A helical threonine, touched by all three CDRs of the starting nanobody, sits at the centre of the site on this target, a DUF5611 domain-containing protein from Thermoplasmatales. All structures and outcomes described here are computed, and none has been measured.

Target sequence: MVRDYPVKRNFKTDLETLLSKCRTYDPEANARDGHIFMSVPGLKRIEIYAEGKKIFVTTETDTGYREPEKTVKIYNALIEDLTGYSAKERKKMLTK

Starting nanobody (VHH, 123 residues): QVQLVESGGGLVQAGGSLRLSCAASESTSGIRVVGWFRQAPGPEREFVATINTRFGLRYYRNSVKGRFTISRDNAKNTVYLQMNNMKPEDTAVYYCAARARSPKNFDRYIEYWGQGTQVTVSS

Numbering is sequential along each chain and follows no antibody scheme. The threonine is target T24, in a helix that also presents S20, K21, R23 and Y25. Loop residues D26, P27, E28 and P41 adjoin it, as does a helical face bearing K73, I74, A77 and D81. Mutations are always in the binder, and the partners they contact belong to the target. Each mutant is built on and compared with the template, the best design so far.

Mutant 1 combines V33Y in CDR1 with R99Y in CDR3. V33 rests on target T24, and R99 hydrogen-bonds to S20, including its backbone. The variant's predicted binding underperforms the template. Both tyrosines contact T24, and Y33 also reaches R23, but the bonds to S20 disappear, along with a salt bridge from binder D107 to K21. Two rings may crowd the threonine.

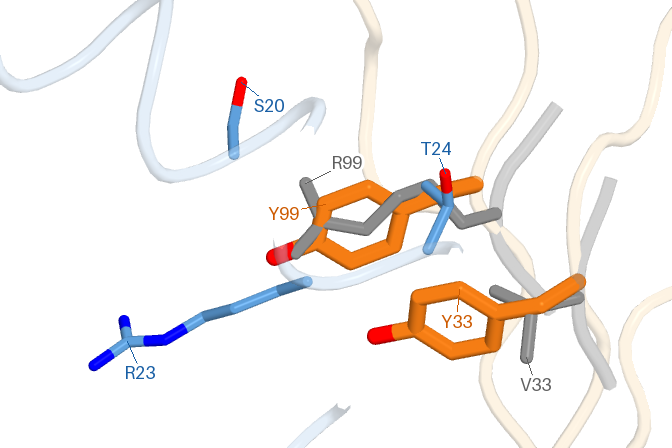
R99Y and V33Y beside target S20, R23 and T24, with old side chains gray, new ones orange and target residues blue. Dashes in these pictures mark polar contacts in a single prediction; a bond that most other predictions lack is treated as absent in the text.

Mutant 2 carries F55M, L57F, R101G and D107W. In CDR2, F55 lies against target Y25, K73, I74 and A77, and L57 against P41 and I74. In CDR3, R101 pairs with D81, while D107 pairs with K21, touches F11 and bonds to the K12 backbone. Following these mutations, the modelled complex is far less stable. No reliable binding geometry emerges, so the cause is uncertain, although the set both reshapes a hydrophobic contact and removes charge pairs.

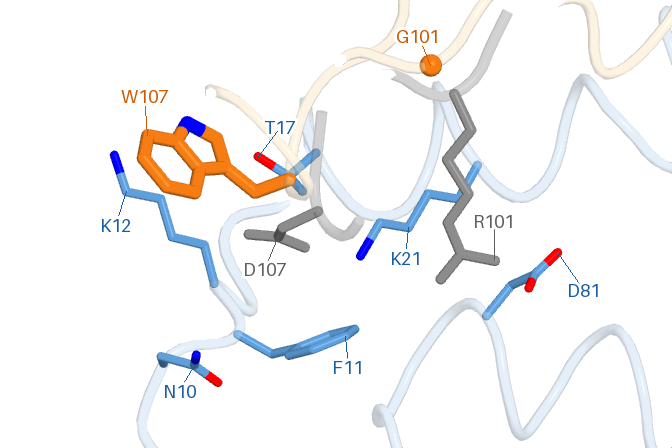
D107W and R101G with target F11, K12, K21 and D81.

Mutant 3 introduces F55Q, Y59I and D107Y, altering the ring beside target I74, the CDR2 tyrosine covering Y25, D26 and P27, and the partner of K21. The result is a large loss of predicted affinity. The binder cannot be placed with confidence, perhaps because CDR2 gives up broad aromatic surfaces.

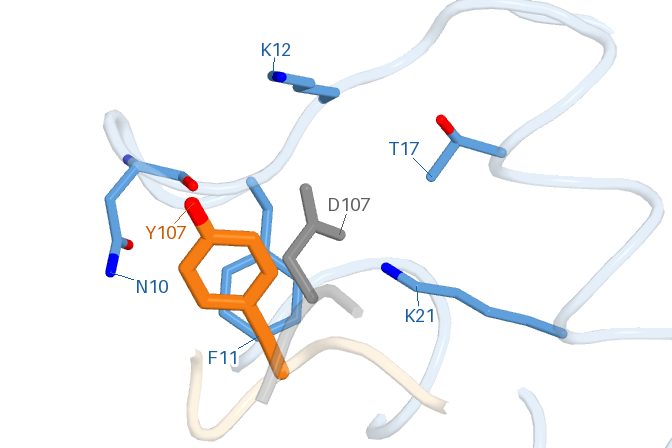
D107Y with target F11, K12 and K21.

Mutant 4 comprises L57D, R99S, R101K and D107H, at positions contacting target P41 and I74, S20, D81 and K21, respectively. This binder is expected to stick far worse than the template. Its orientation is unresolved. A carboxylate against proline and isoleucine is a plausible liability, though the other mutations may contribute.

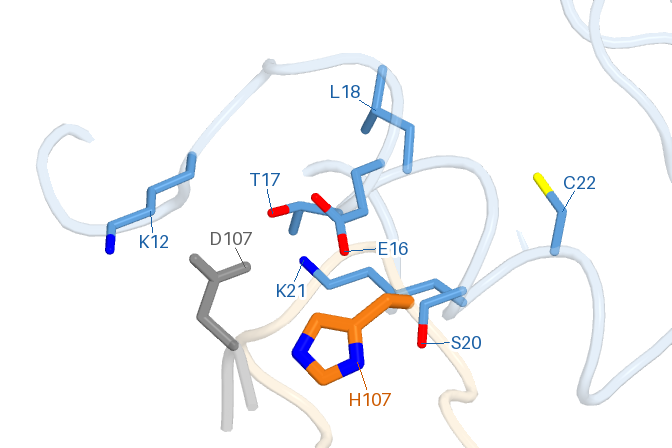
D107H with target K12, E16, T17, S20 and K21.

Mutant 5 contains R32Y, R54V, R99N and F106Y. R32 grazes target T24, R54 forms a salt bridge with D81, R99 bonds to S20, and F106 has no persistent partner. Computed binding falls far below that of the template. No dependable complex is obtained, and the effect of removing the arginines cannot be separated from that of the added side chains.

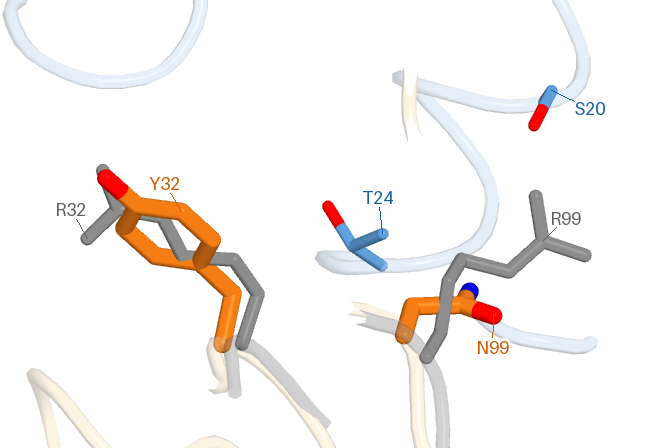
R99N and R32Y near target S20 and T24.

Mutant 6 joins R32Y, at the edge of target T24, to R54H and D107E, which replace the partners of D81 and K21. The predicted complex is much less stable. Its geometry is again uncertain. D107E preserves the charge, but the accompanying mutations obscure whether the longer acid is tolerated.

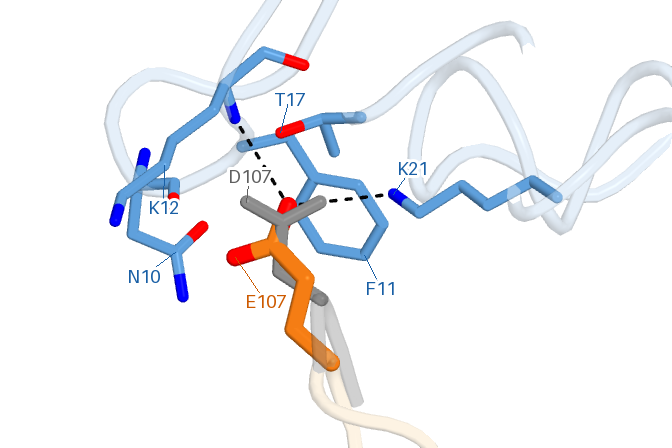
D107E with target F11, K12 and K21.

Mutant 7 alters CDR2 through F55Y, L57E and Y59F. The original residues together cover target Y25, D26, P27, P41 and the face around I74. Predicted affinity drops sharply. The model settles on no clear arrangement. The aromatic exchanges only add or remove a hydroxyl, making the charge at 57 the likelier culprit, though this is not isolated.

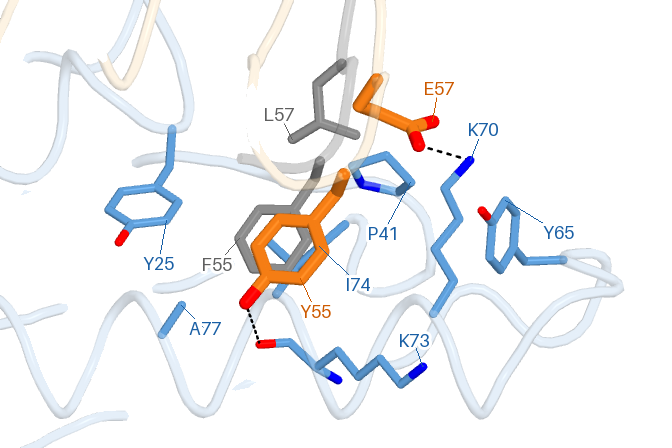
F55Y and L57E with target Y25, P41, K73, I74 and A77.

Mutant 8 alters CDR3 through R99H, P103N and R108T. R99 bonds to target S20, whereas P103 and R108 make no lasting contact. The binder bearing these mutations is predicted to stick better than the template and becomes the new template. H99 rests on T24, T108 makes a backbone hydrogen bond to S20, and N103 remains free. Binder K104 now contacts N10 and F11 and makes a backbone bond to K21, while F106 lies on S20, K21 and T24.

Removing the proline may let CDR3 settle differently along the helix. The salt bridges from R54 and R101 to D81 are lost, so they appear dispensable.

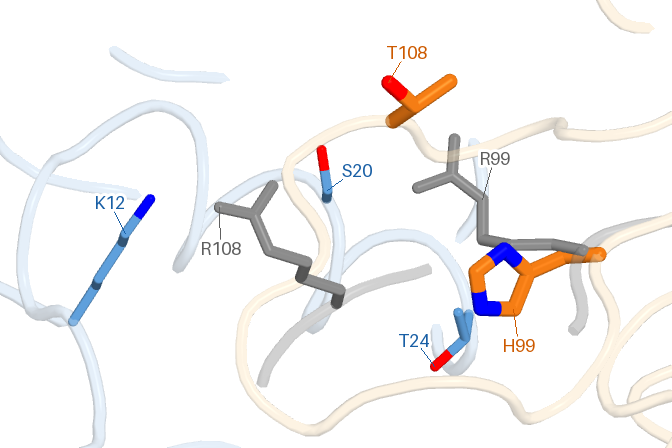
R99H and R108T with target K12, S20 and T24.

Mutant 9 carries N52Q, F55L and F106N. N52 in CDR2 bonds to the target T24 backbone, F55 spans Y25, K73, I74 and A77, and F106 covers S20, K21 and T24. Modelled binding underperforms the template. Q52 touches Y25 in place of the bond, L55 retains only I74, and N106 disengages, while K104 loses its new contacts. The smaller side chains probably cannot cover what the rings did.

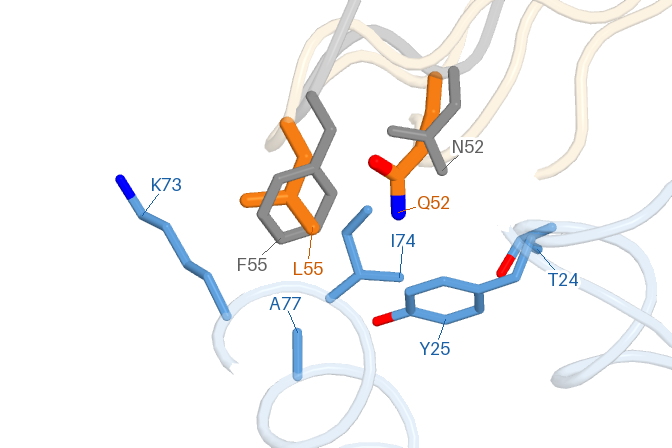
F55L and N52Q with target T24, Y25, K73, I74 and A77.

Mutant 10 combines N52D, D107N, T108N and Y109W. N52 bonds to target T24. D107 and T108 make backbone bonds to S20, with D107 also touching T17 and lying near the like-charged E16. Y109 covers S20, R23, T24 and P27 and bonds to the R23 backbone. Following these mutations, the computed complex is less stable. The binder shifts: D52 and N108 lack steady partners, N107 moves to N10, F11 and K12, and W109 lies on K21 and T24. Lost hydrogen bonds to the helix may outweigh any relief of repulsion.

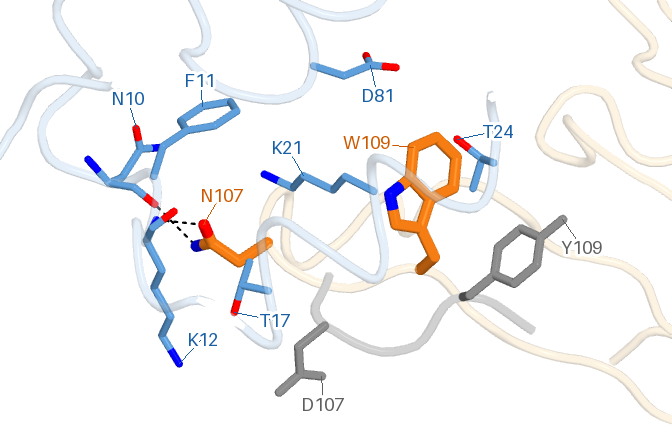
Y109W and D107N with target N10, F11, K12, K21 and T24.

Mutant 11 contains R54E, H99R and D107G. R54 now only brushes target Y25 and A77, H99 touches T24, and D107 sits by E16, T17 and S20. A loss of affinity is predicted. R99 bonds to S20 and T24, and G107 makes a backbone bond to K21, but E54 finds no partner and K104 releases the target. The added bonds evidently do not compensate, possibly because glycine loosens the loop.

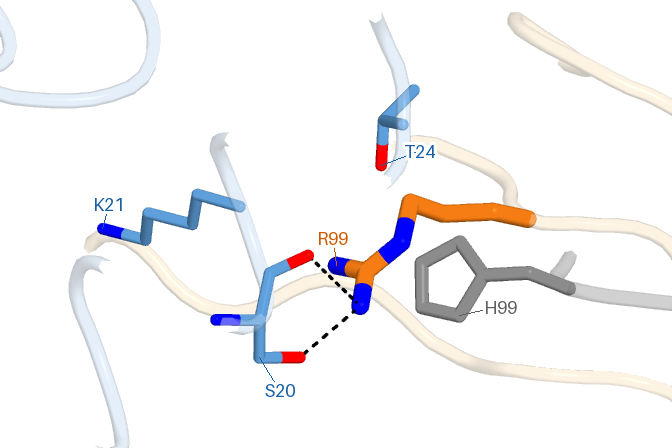
H99R with target S20, K21 and T24.

Mutant 12 introduces T50V, F55L, F106R and D107M. T50 in CDR2 skims target P27, F55 and F106 cover the I74 face and the T24 helix, and D107 adjoins T17. This binder is expected to stick far worse than the template. No trustworthy placement results. As in mutant 9, both phenylalanines are removed, which suggests that at least one matters.

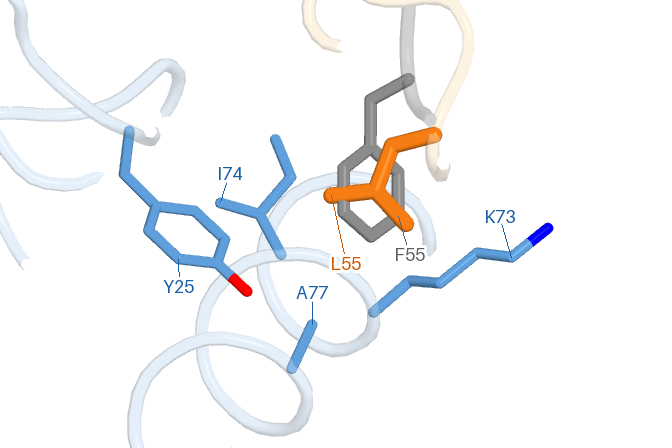
F55L with target Y25, K73, I74 and A77.

Mutant 13 comprises T53I, F106W, Y109W and I110L. T53 and I110 have no stable partners, while F106 and Y109 together cover target S20, K21, R23, T24 and P27. Its predicted binding outperforms the template, and all four mutations are carried forward. W106 keeps the phenylalanine's contacts, extends to T17 and makes a backbone bond to S20. W109 lies on S20, R23 and P27, and I53 and L110 stay unengaged. Binder T50 closes on P27, and Y59 trades a bond to the Y25 backbone for one to that of S39.

The larger indoles plausibly cover the helix more fully. Y109W also occurs in mutant 10, however, so any benefit depends on context.

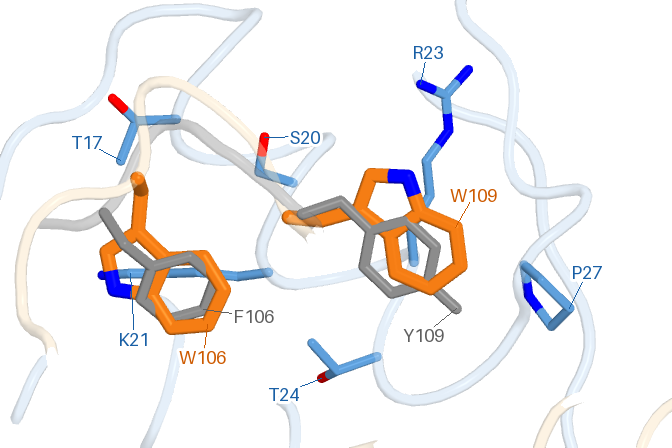
F106W and Y109W with target T17, S20, K21, R23, T24 and P27.

Mutant 14 carries L57F, Y59E and D107Y. L57 contacts target P41 and I74, Y59 covers D26 and P27 and bonds to S39, and D107 now scarcely reaches S20. The modelled complex is far less stable. Its arrangement is undetermined, but glutamate would bring negative charge near D26 and E28, and phenylalanine may fit the leucine's space poorly.

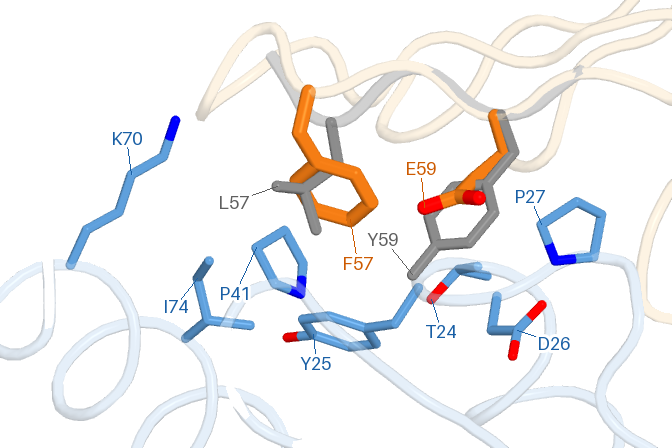
Y59E and L57F with target Y25, D26, P27, P41 and I74.

Mutant 15 joins V33F, T50F and L57K, replacing compact side chains on target T24, on P27, and on P41 and I74, respectively. A large loss of affinity is computed. No convincing docking is found. Crowding by the rings and a charge on a nonpolar patch are both reasonable explanations.

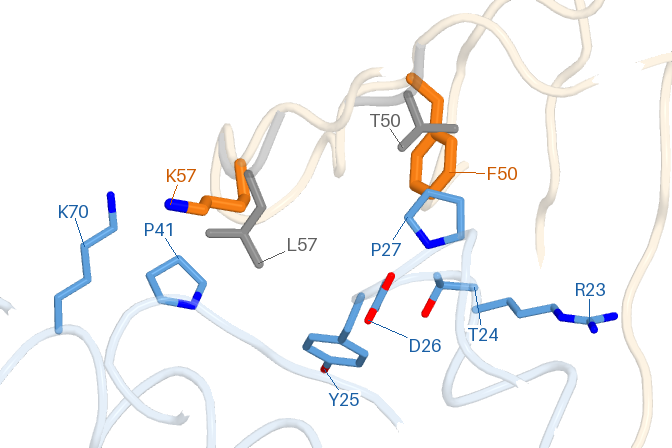
L57K and T50F with target T24, Y25, P27 and P41.

Mutant 16 pairs I31F in CDR1 with H99R. Neither original residue holds a steady target contact in this template. The binder bearing them is predicted to stick better and becomes the template. F31 makes no lasting contact and R99 only grazes T24, so their contacts do not explain the gain. In the resulting complex, binder R32 rests on T24 and forms a salt bridge with D81.

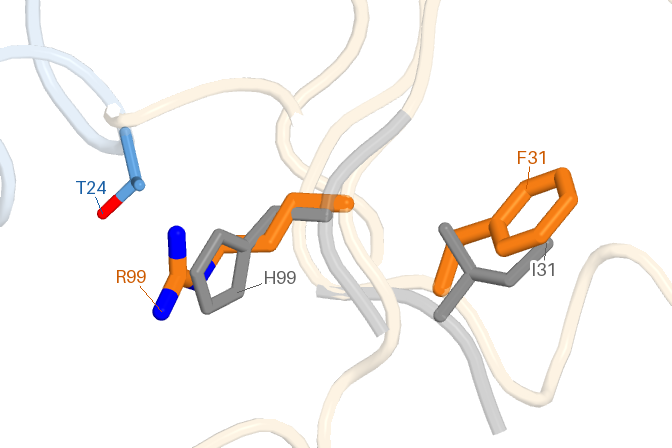
H99R and I31F with target T24.

Mutant 17 combines V33K, T50S and W109L. V33 touches target T24, T50 touches P27, and W109 spans S20, R23, T24 and P27. Predicted binding falls far short of the template. K33 keeps T24 and bonds to the R23 backbone, but S50 hardly reaches P27 and L109 touches only K21. Binder W106 leaves T17, and framework F47 leaves E28. Leucine seems too small to bridge the helix and the adjoining loop.

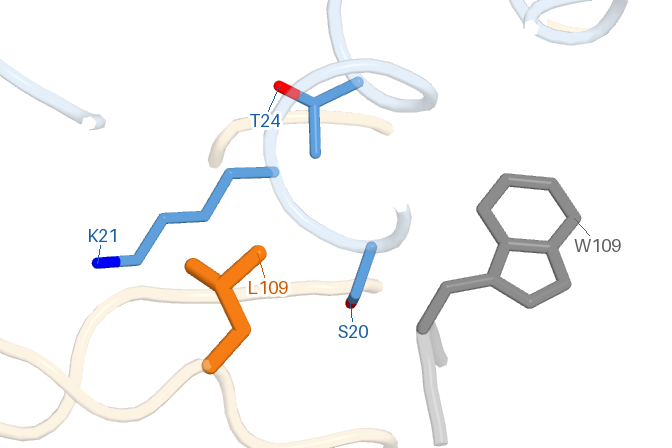
W109L with target S20, K21 and T24.

Mutant 18 contains R32Q, W106H and W109Q, replacing the partner of target D81 and both indoles along the T17 to P27 stretch. Following these mutations, the computed complex is much less stable. The binder shifts, with Q32 bonding to T24, Y25 and D81, Q109 bonding to T17, and H106 left faintly touching N10 and F11. Binder L57 also loses I74. The new polar bonds appear to be a poor substitute for aromatic packing.

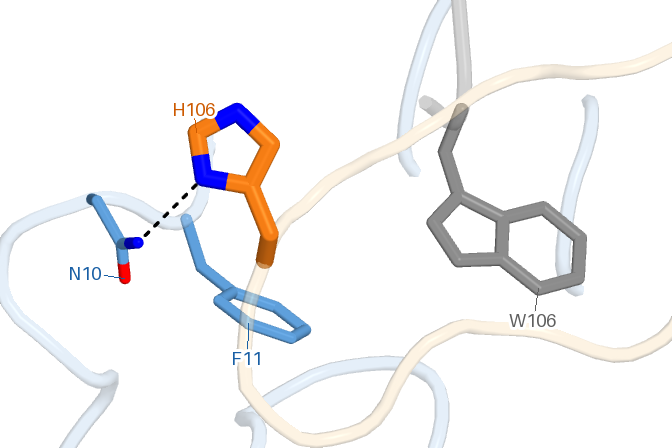
W106H with target N10 and F11.

Mutant 19 introduces R54Y, Y59R, R99K and W109V. R54 and R99 lightly touch target A77 and T24, Y59 covers D26 and P27, and W109 extends from S20 to P27. Predicted affinity is greatly reduced. R59 keeps the tyrosine's contacts and adds a salt bridge to D26 and a bond to the S39 backbone. K99 rests on T24, and Y54 is unengaged. However, V109 touches only K21, and W106 loses T17 and S20. As in mutant 17, shrinking residue 109 may unseat the other tryptophan.

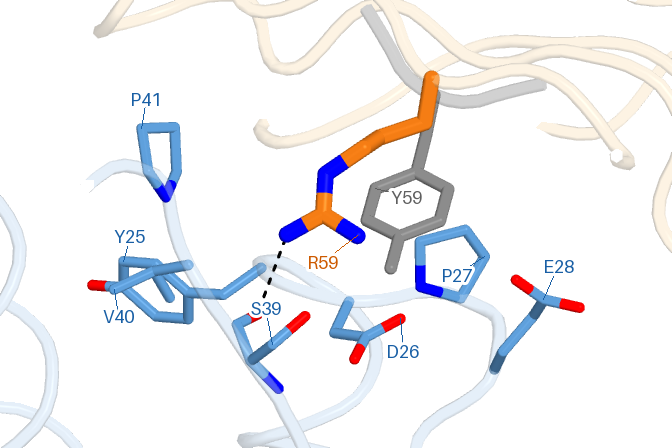
Y59R with target Y25, D26, P27, E28 and S39.

The best design overall is mutant 16, which has a confidently modelled interface and is predicted to bind far better than the starting nanobody. It carries I31F, T53I, P103N, F106W, R108T, Y109W and I110L, with R99 restored.

Final sequence: QVQLVESGGGLVQAGGSLRLSCAASESTSGFRVVGWFRQAPGPEREFVATINIRFGLRYYRNSVKGRFTISRDNAKNTVYLQMNNMKPEDTAVYYCAARARSNKNWDTWLEYWGQGTQVTVSS

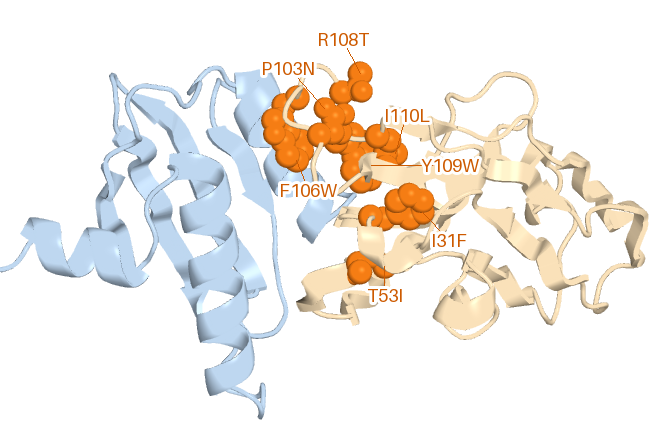
The final complex, with the target pale blue, the binder pale orange and side chains that differ from the start as orange spheres.

Although no mutation is tested alone, the predictions favor broad aromatic coverage of this target. Tryptophans at binder positions 106 and 109 cover the helix from T17 to T24 and reach P27. F55 spans Y25 and the I74 face, L57 supplies an aliphatic contact with P41 and I74, and Y59 and F47 cover the D26 to E28 loop. Compact V33 and T50 suit T24 and P27, N52 bonds to the T24 backbone, and R32 pairs with D81.

The predictions disfavor charge at 57, bulk at 33 or 50, and smaller or more polar replacements for the rings at 55, 106 and 109. Added hydrogen bonds and salt bridges do not appear to make up for lost aromatic packing.